# Editing a minibinder against a DOMON-like protein

The starting design is a 66-residue minibinder that lays its β-strands against an arginine-rich sheet on its target, a DOMON-like domain-containing protein from Sphingomonadales. All structures and binding effects here are computed, not measured.

Target sequence, possibly one domain of the protein: MKGRALEPALLVAHPDHPALAVRQVAARIISMDDHWLCLRWRVEGTSALVVPPFSGRARTDGLWQSTCFELFLGEDDPAAGGAYAEFNFAASERWAAYDFDGYREGMAPRPLPREPVITPRRGQDVLIFDAALPIAGLPPLPWRMGLSAVLEEAGGVKSYWALAHPRGKPDFHHAACFAARVEAPHAP

Starting design: MSKELVFETDDIKVYLENDDGDEFYSAEAYDPDYGWFIPYSVFIKDPEERKEAFKKIVKKAYELLK

Structure prediction before any mutation:
């Protein structure tokens, strides 16, 4: 009774924003069932990583200004248009969710039927960061999906990690970053 | 990656996980509306700390169930 899992994807650091000590970031779906989508980011090289301490579970804007893990979901259906949802998760267990009508258009808070469960695990030189989202709060399958991270390191150094990057500045909302596909489990 | 169930009651499950060489315990608690979900985890920094990490995760899982 195993949920769906994808192979880990190595996220690509944006070339104009090199990291200090961070060597590798991987992201994946670790399970999915009728209740939860469970995601894992694995960050290696965390000696300089700024990880916000627990500050209470709550919806909070602006999390991307420091270490923040992000999920983007759009319907993978040509008839669905360009709408998508963005989810932000921080080690403080703060989170945010937004709906967009199109590329950075029509932003509004996305309601969730319950708050995400965020589980950071900090080892000596690794961060293993899980976020579980209620399935009932997500767009319908199938998905085009973006997985990304903003990582802050000592001295205010930021790096931007995604499945892919468009040319220019880091831009996780760009369609090029939605490089993963998640199929509906079964279509009779 | 591996995940092995090592402790189970009606209310919690505890797993020993290995993610690319890093070991940790994780716990699931049962919620009648949302089923099993993970409320907490404890990293195993040294093999000699494994027993203490296990005691900690079980204690924390029950504390989070209130």
């Amino acid at each position: 009774m195993k949920g769906r899992a994808l192979e880990p994807a190595l996220l690509v650091a944006h070339p104009d924003h090199p990291a200090l000590a961070v060597r590798q970031v991987a992201a994946r779906i670790i399970s999915m069932d009728d209740h939860w989508l469970c995601l894992r980011w694995r960050v290696e090289g965390t000696s300089a990583l700024v990880v916000p301490p627990f500050s209470g579970r709550a919806r909070t804007d602006g999390l991307w200004q420091s270490t923040c893990f992000e999920l983007f979901l759009g319907e993978d259906d040509p008839a669905a248009g360009g709408a998508y949802a963005e989810f932000n998760f921080a080690a403080s267990e703060r989170w945010a969710a937004y709906d967009f009508d199109g590329y950075r258009e029509g932003m509004a808070p996305r309601p969730l039927p319950r708050e995400p469960v965020i589980t950071p695990r900090r080892g000596q030189d690794v961060l293993i960061f899980d976020a579980a989202l209620p399935i009932a709060g997500l767009p319908p399958l199938p998905w085009r999906m973006g997985l990304s991270a903003v990582l802050e390191e000592a001295g205010g150094v930021k790096s931007y990690w995604a499945l892919a990057h468009p040319r220019g500045k880091p831009d996780f909302h760009h369609a090029a970053c939605f490089a993963a596909r998640v199929e509906a489990p079964h279509a009779p | 990656m591996s995940k092995e169930l090592v402790f189970e009651t009606d209310d919690i499950k505890v797993y020993l996980e290995n993610d690319d060489g890093d070991e940790f315990y994780s716990a699931e608690a049962y919620d009648p509306d949302y089923g099993w979900f993970i409320p907490y985890s404890v990293f195993i920094k040294d093999p000699e700390e494994r027993k203490e990490a296990f005691k900690k995760i079980v204690k924390k899982a029950y504390e989070l169930l209130k």

Binder E17, D19 and D22 form salt bridges with the target's R40/R42 pair. Binder F24, S41 and F43 gather around target R121, while binder Y34 and F37 rest against target W36. Every edit is to the binder, and each candidate is compared with the parent, the best design so far.

## D19N, D33R and F43Y

Binder D19 pairs with target R40 and R42, D33 grazes target H35, and F43 lies against target R121, G123 and V126. Should these edits go into affinity maturation?

No; they are predicted to undermine binding severely. No reliable docking emerges. Neutralising D19 may cost its salt bridges, although no edit is tested alone.

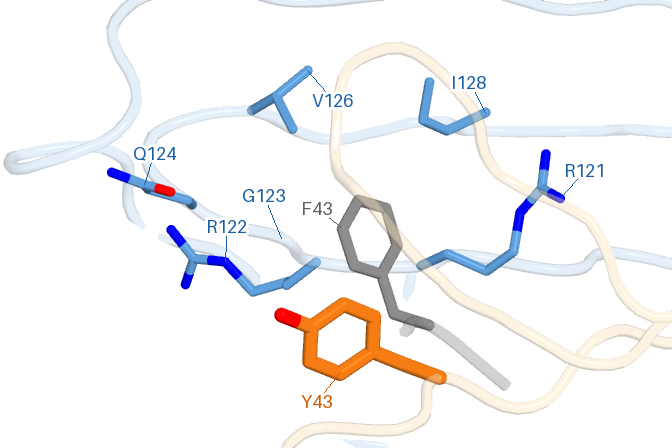
F43Y near target R121, G123 and V126, with the old side chain gray, the new one orange and target residues blue. These views use one predicted model apiece and draw its polar contacts as dashes; the text goes by what most predictions agree on, which may be fewer bonds.

## Y34S, I38L, Y40L and S41T

Binder Y34 contacts target W36, P113 and R114, I38 and Y40 brush target T119, and S41 hydrogen-bonds to target R121. Is this candidate's predicted binding stronger or weaker?

Weaker, and its placement is uncertain. Serine probably cannot replace the broad packing surface of the tyrosine ring.

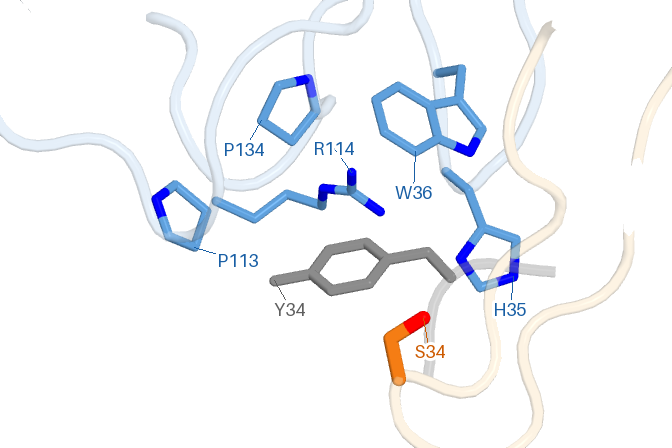
Y34S overlaid on the parent's pose, near target W36, P113 and R114.

## Y40T, K45D and K59R

Binder Y40 skims target T119, while K45 and K59 make no lasting contact. How would you characterise the modelled effect?

Highly favourable: predicted binding improves greatly, and this candidate becomes the parent. In a binder loop, D45 nestles against target G123 and Q124, hydrogen-bonding to the latter's backbone. T40 stays marginal and R59 makes no steady contact. Binder I38 gains a backbone hydrogen bond to target T119, D19 switches from target R42 to R28, and E17 loses its salt bridge. Replacing lysine with aspartate plausibly suits this positive surface, though the gain belongs to the whole set.

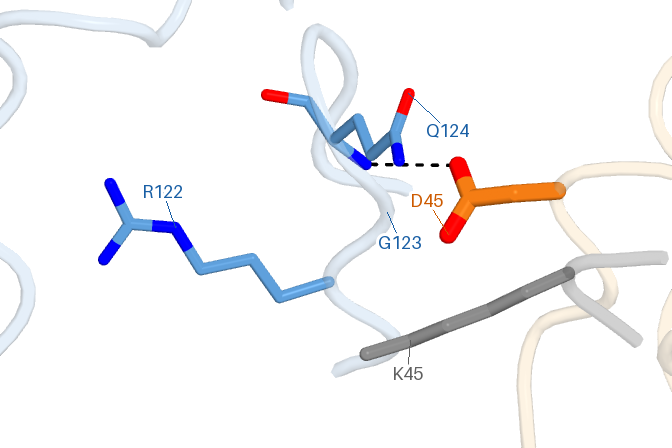
K45D beside target R122, G123 and Q124.

## Y34V, P39Y and D45F

Binder Y34 leans on target W36 and R114, P39 lightly meets the target around V117, and D45 holds target Q124. Are these edits beneficial, detrimental or neutral?

Strongly detrimental in the prediction, with no dependable bound arrangement. Losing both the Y34 ring and the D45 hydrogen bond is a likely cause.

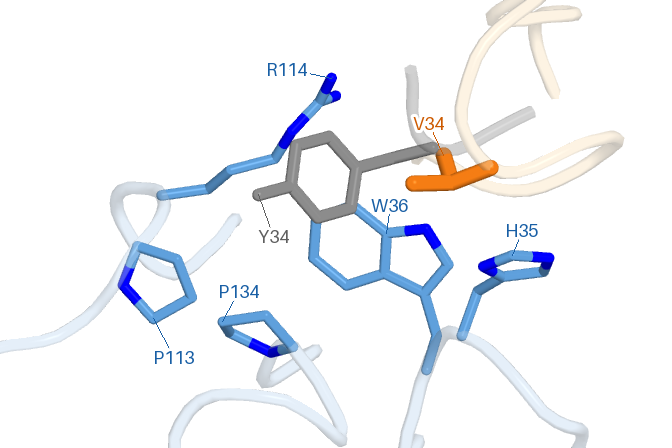
Y34V beside target W36, P113 and R114.

## D22L, F24L, Y34L and F43D

Binder D22 pairs with target R42, F24 and F43 flank target R121, and Y34 covers target W36. Would binding be better or worse?

Much worse, the prediction suggests, and the binder finds no convincing position. Removing three aromatic rings together may strip away too much packing.

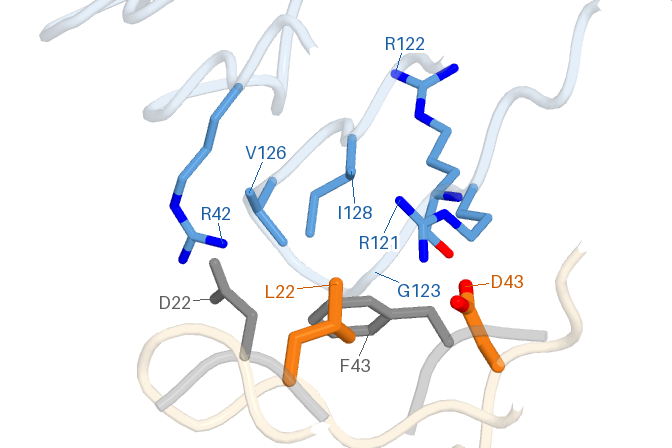
F43D and D22L near target R42, R121, V126 and I128.

## S26T, P39I and F43V

Binder S26 hydrogen-bonds to target R121, P39 is peripheral, and F43 spreads over target R121–G123, V126 and I128. What would you expect these edits to do to binding?

Probably strengthen it: the prediction improves, and all three are carried forward. T26 keeps the hydrogen bond, I39 only grazes target R57, and V43 rests on target R121 alone. Binder E17 and D19 regain their bridges to target R40 and R42, respectively. All three new residues are β-branched, which may steady their strands.

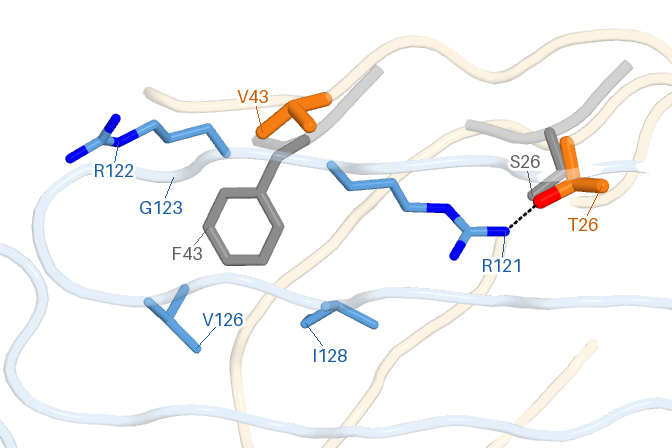
F43V and S26T near target R121, V126 and I128.

## W36Y, F37P and I38M

The binder's own W36 scarcely meets target W36, F37 sits on target W36 and V117, and I38 on target T119. Do these edits belong in the next design?

No; they appear to undermine predicted binding badly. Y36 now reaches target W36, V117 and A132, but P37 and M38 disengage, and binder Y34 loses its backbone hydrogen bond. Proline, which lacks an amide hydrogen and restricts the backbone, probably distorts this strand.

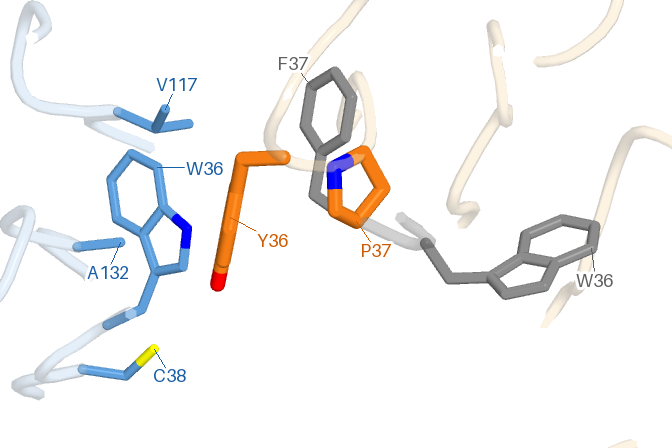
W36Y and F37P near target W36, V117 and A132, with the parent overlaid on the new pose.

## M1V, F24W and Y34R

Binder M1 touches target R28, F24 target R121 and I128, and Y34 target W36 and R114. Which word fits the computed binding, stronger or weaker?

Weaker, by a wide margin. W24 keeps the same partners, but V1 and R34 let go, the binder shifts, and its E17 and D19 each lose a salt bridge. An arginine near target R114 may be repelled.

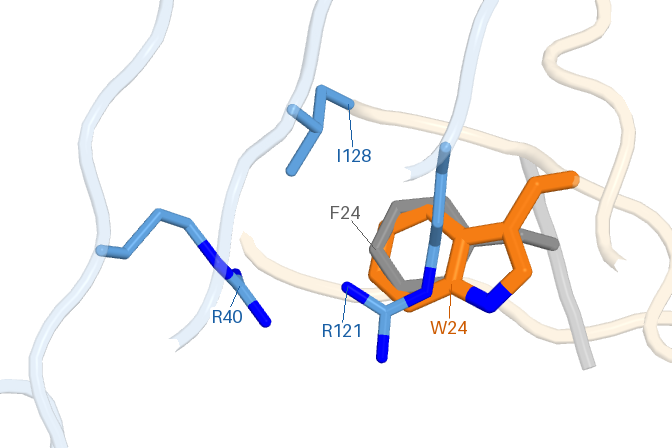
F24W beside target R40, R121 and I128.

## D20E, F24L, Y34F and I39M

Binder D20 lies by target R42 and E44, F24 by target R121 and I128, and Y34 by target W36 and R114; I39 brushes target R57. How would you describe the effect?

Very unfavourable: predicted binding suffers. L24 and F34 retain their partners and M39 stays marginal, but E20 turns to target P8. Binder D19 releases target R42, and T26 loses its bond to target R121. These polar losses may outweigh the preserved packing.

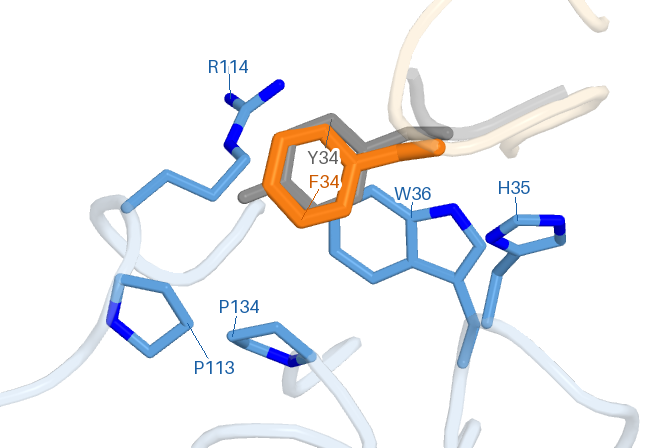
Y34F beside target W36, P113, R114 and P134.

## D22S, Y25F, Y30L and F37V

Binder D22 bridges to target R42 and touches target I128, F37 covers target W36 and V117, and Y25 and Y30 have no stable target partner. Which label fits: beneficial, detrimental or neutral?

Beneficial, as modelled, so this candidate becomes the parent. S22 hydrogen-bonds to target R42, and V37 still meets target W36. Binder E17 adds a salt bridge to target R121, while D20 and D45 gain hydrogen bonds to target R42 and Q124, respectively. Smaller side chains may let this polar network settle.

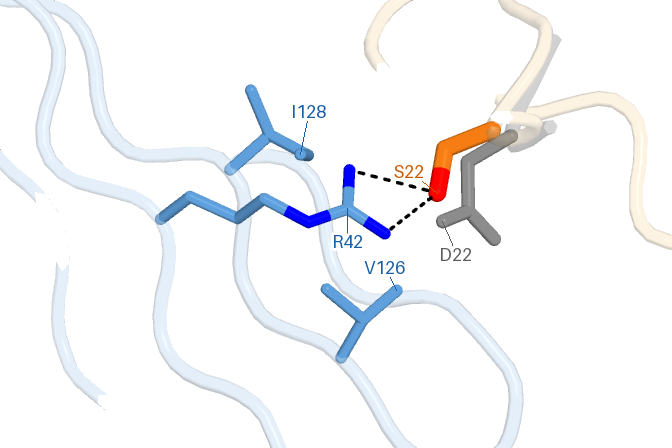
D22S beside target R42, V126 and I128.

## D20Y, I38V, S41I and D45G

Binder D20, S41 and D45 hydrogen-bond to target R42, R121 and Q124, respectively, and I38 rests on target T119. Would this candidate bind better or worse?

Far worse, by prediction, with no trustworthy docking. Removing two negative charges and the S41 hydroxyl probably leaves a poorer match for the target's arginines.

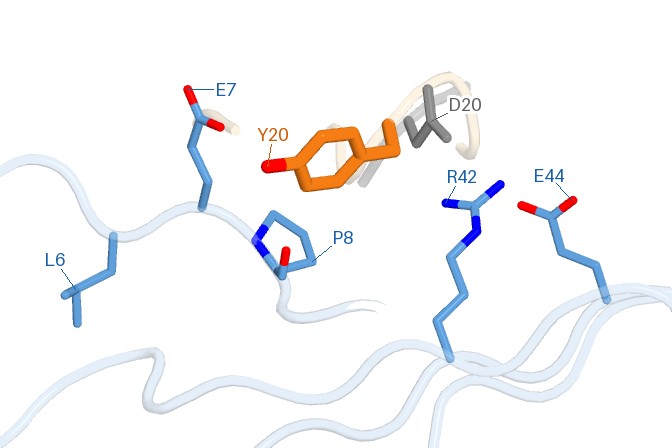
D20Y near target P8, R42 and E44.

## V37R, I38Y and S41W

Along one binder strand, V37, I38 and S41 meet target W36, T119 and R121 in turn. What, if anything, should happen to binding?

It is expected to weaken sharply, and no clear complex forms in the model. Bulky rings may crowd the interface, while arginine adds charge facing an already positive surface.

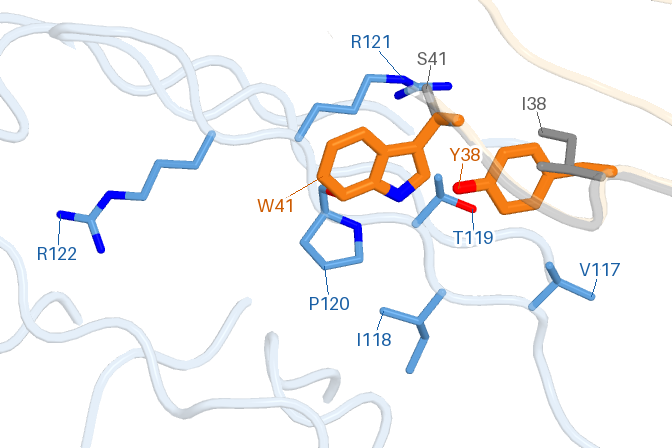
S41W and I38Y overlaid on the parent's pose, near target V117, T119 and R121.

## E17N, Y34V and S41K

Binder E17 bridges target R40 and R121, Y34 lies on target W36 and R114, and S41 bonds to target R121. Should affinity maturation take up these edits?

No; modelled binding falls steeply, leaving the placement unresolved. Removing an acid and adding a lysine beside target R121 probably turns attraction into repulsion, and the lost ring may contribute.

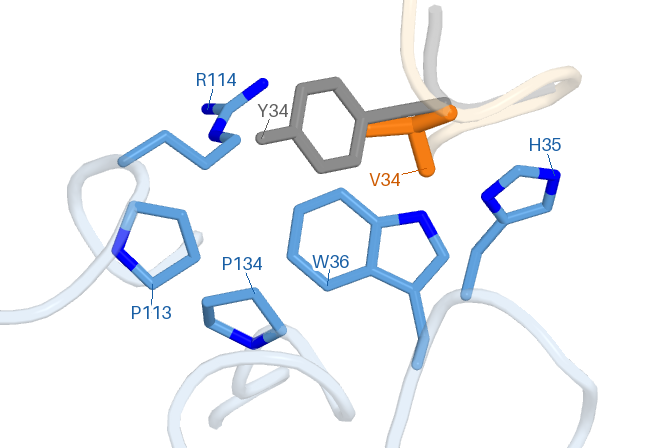
Y34V overlaid on the parent's pose, near target W36 and R114.

## Y34T, I38M and D45Y

Binder Y34 engages target W36 and R114, I38 target T119, and D45 target Q124. Is the expected binding stronger or weaker?

Much weaker in the model. Yet T34 hydrogen-bonds to target W36 and R114, M38 touches target T119 and D130, and Y45 bonds to the backbone of target R122. Binder E17 loses its bridge to target R121, but the contacts do not readily explain so large a drop.

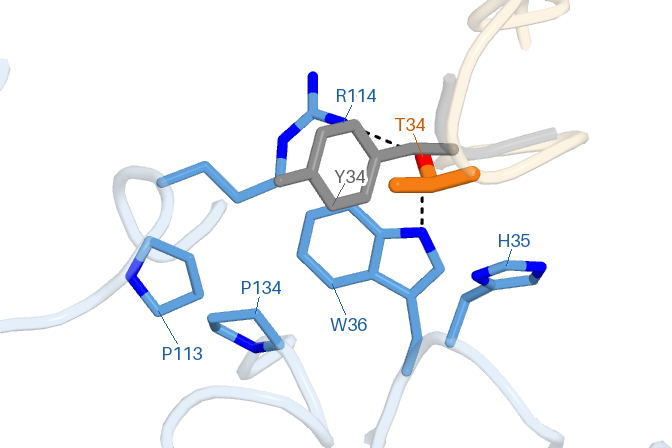
Y34T beside target H35, W36 and R114.

## E17R, F24K, T26I and G35A

Binder E17, F24 and T26 all contact target R121, while G35 skims target H35. How would you characterise the effect on binding?

Highly unfavourable: computed binding suffers, and no credible arrangement appears. Two new positive side chains probably repel the target's arginines, and isoleucine cannot supply threonine's hydroxyl.

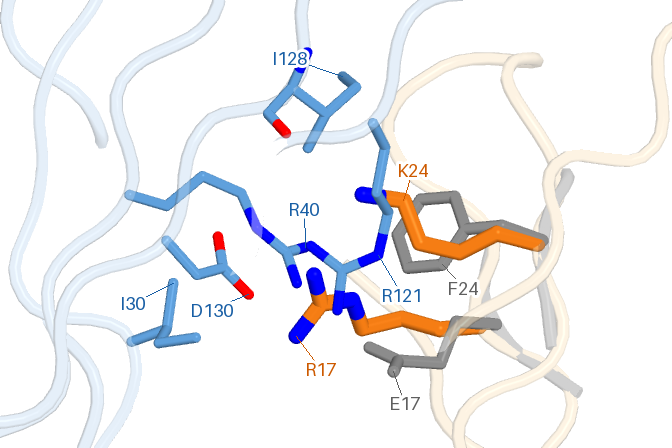
F24K and E17R overlaid on the parent's pose, near target R40, R121 and I128.

## M1N, D19E, S41G and V43I

Binder M1 rests on target R28 and I30, D19 pairs with target R40 and R42, and S41 and V43 meet target R121. Would you call this set beneficial, detrimental or neutral?

Detrimental, according to the prediction. I43 packs more widely, but N1 and G41 hardly reach the target, and E19 exchanges target R42 for R28. Binder E17 also loses its bridge to target R121. The extra packing apparently cannot repay these losses.

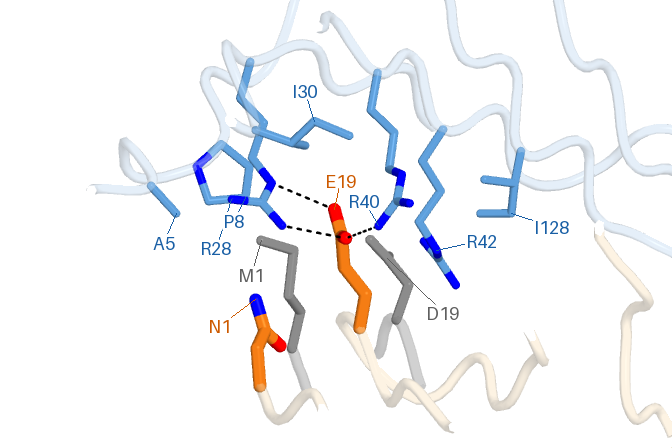
D19E and M1N near target R28, I30, R40 and R42.

## The resulting design

The overall best design carries D22S, Y25F, S26T, Y30L, F37V, P39I, Y40T, F43V, K45D and K59R. It is predicted to bind far better than the start, with a confidently modelled interface.

Final design: MSKELVFETDDIKVYLENDDGSEFFTAEALDPDYGWVIITSVVIDDPEERKEAFKKIVRKAYELLK

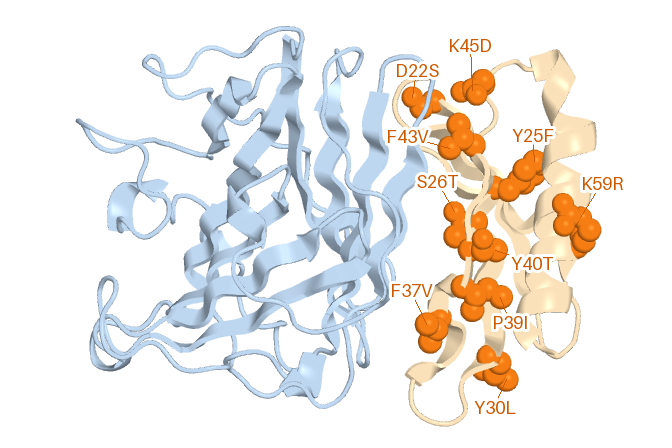
The final complex, with the target pale blue, the binder pale orange and side chains that differ from the start as orange spheres.

## What this target wants

The predictions favour acids and small polar groups facing the target's arginines. Binder E17 and D19 supply salt bridges across target R40, R42 and R121, supported by hydroxyls at S22, T26 and S41. Binder D45 adds a hydrogen bond to the backbone of target Q124.

For packing, they favour binder F24 and V43 against target R121, I38 against target T119, and Y34 and V37 against target W36. Valine suffices at binder positions 37 and 43. Every candidate replacing D19, F24, Y34, I38 or S41 fares worse, although always with other edits alongside, so each residue's importance remains an inference.

The predictions argue against positive charges near the target's arginines, proline in the contacting strand, and bulky replacements for binder S41 or D45.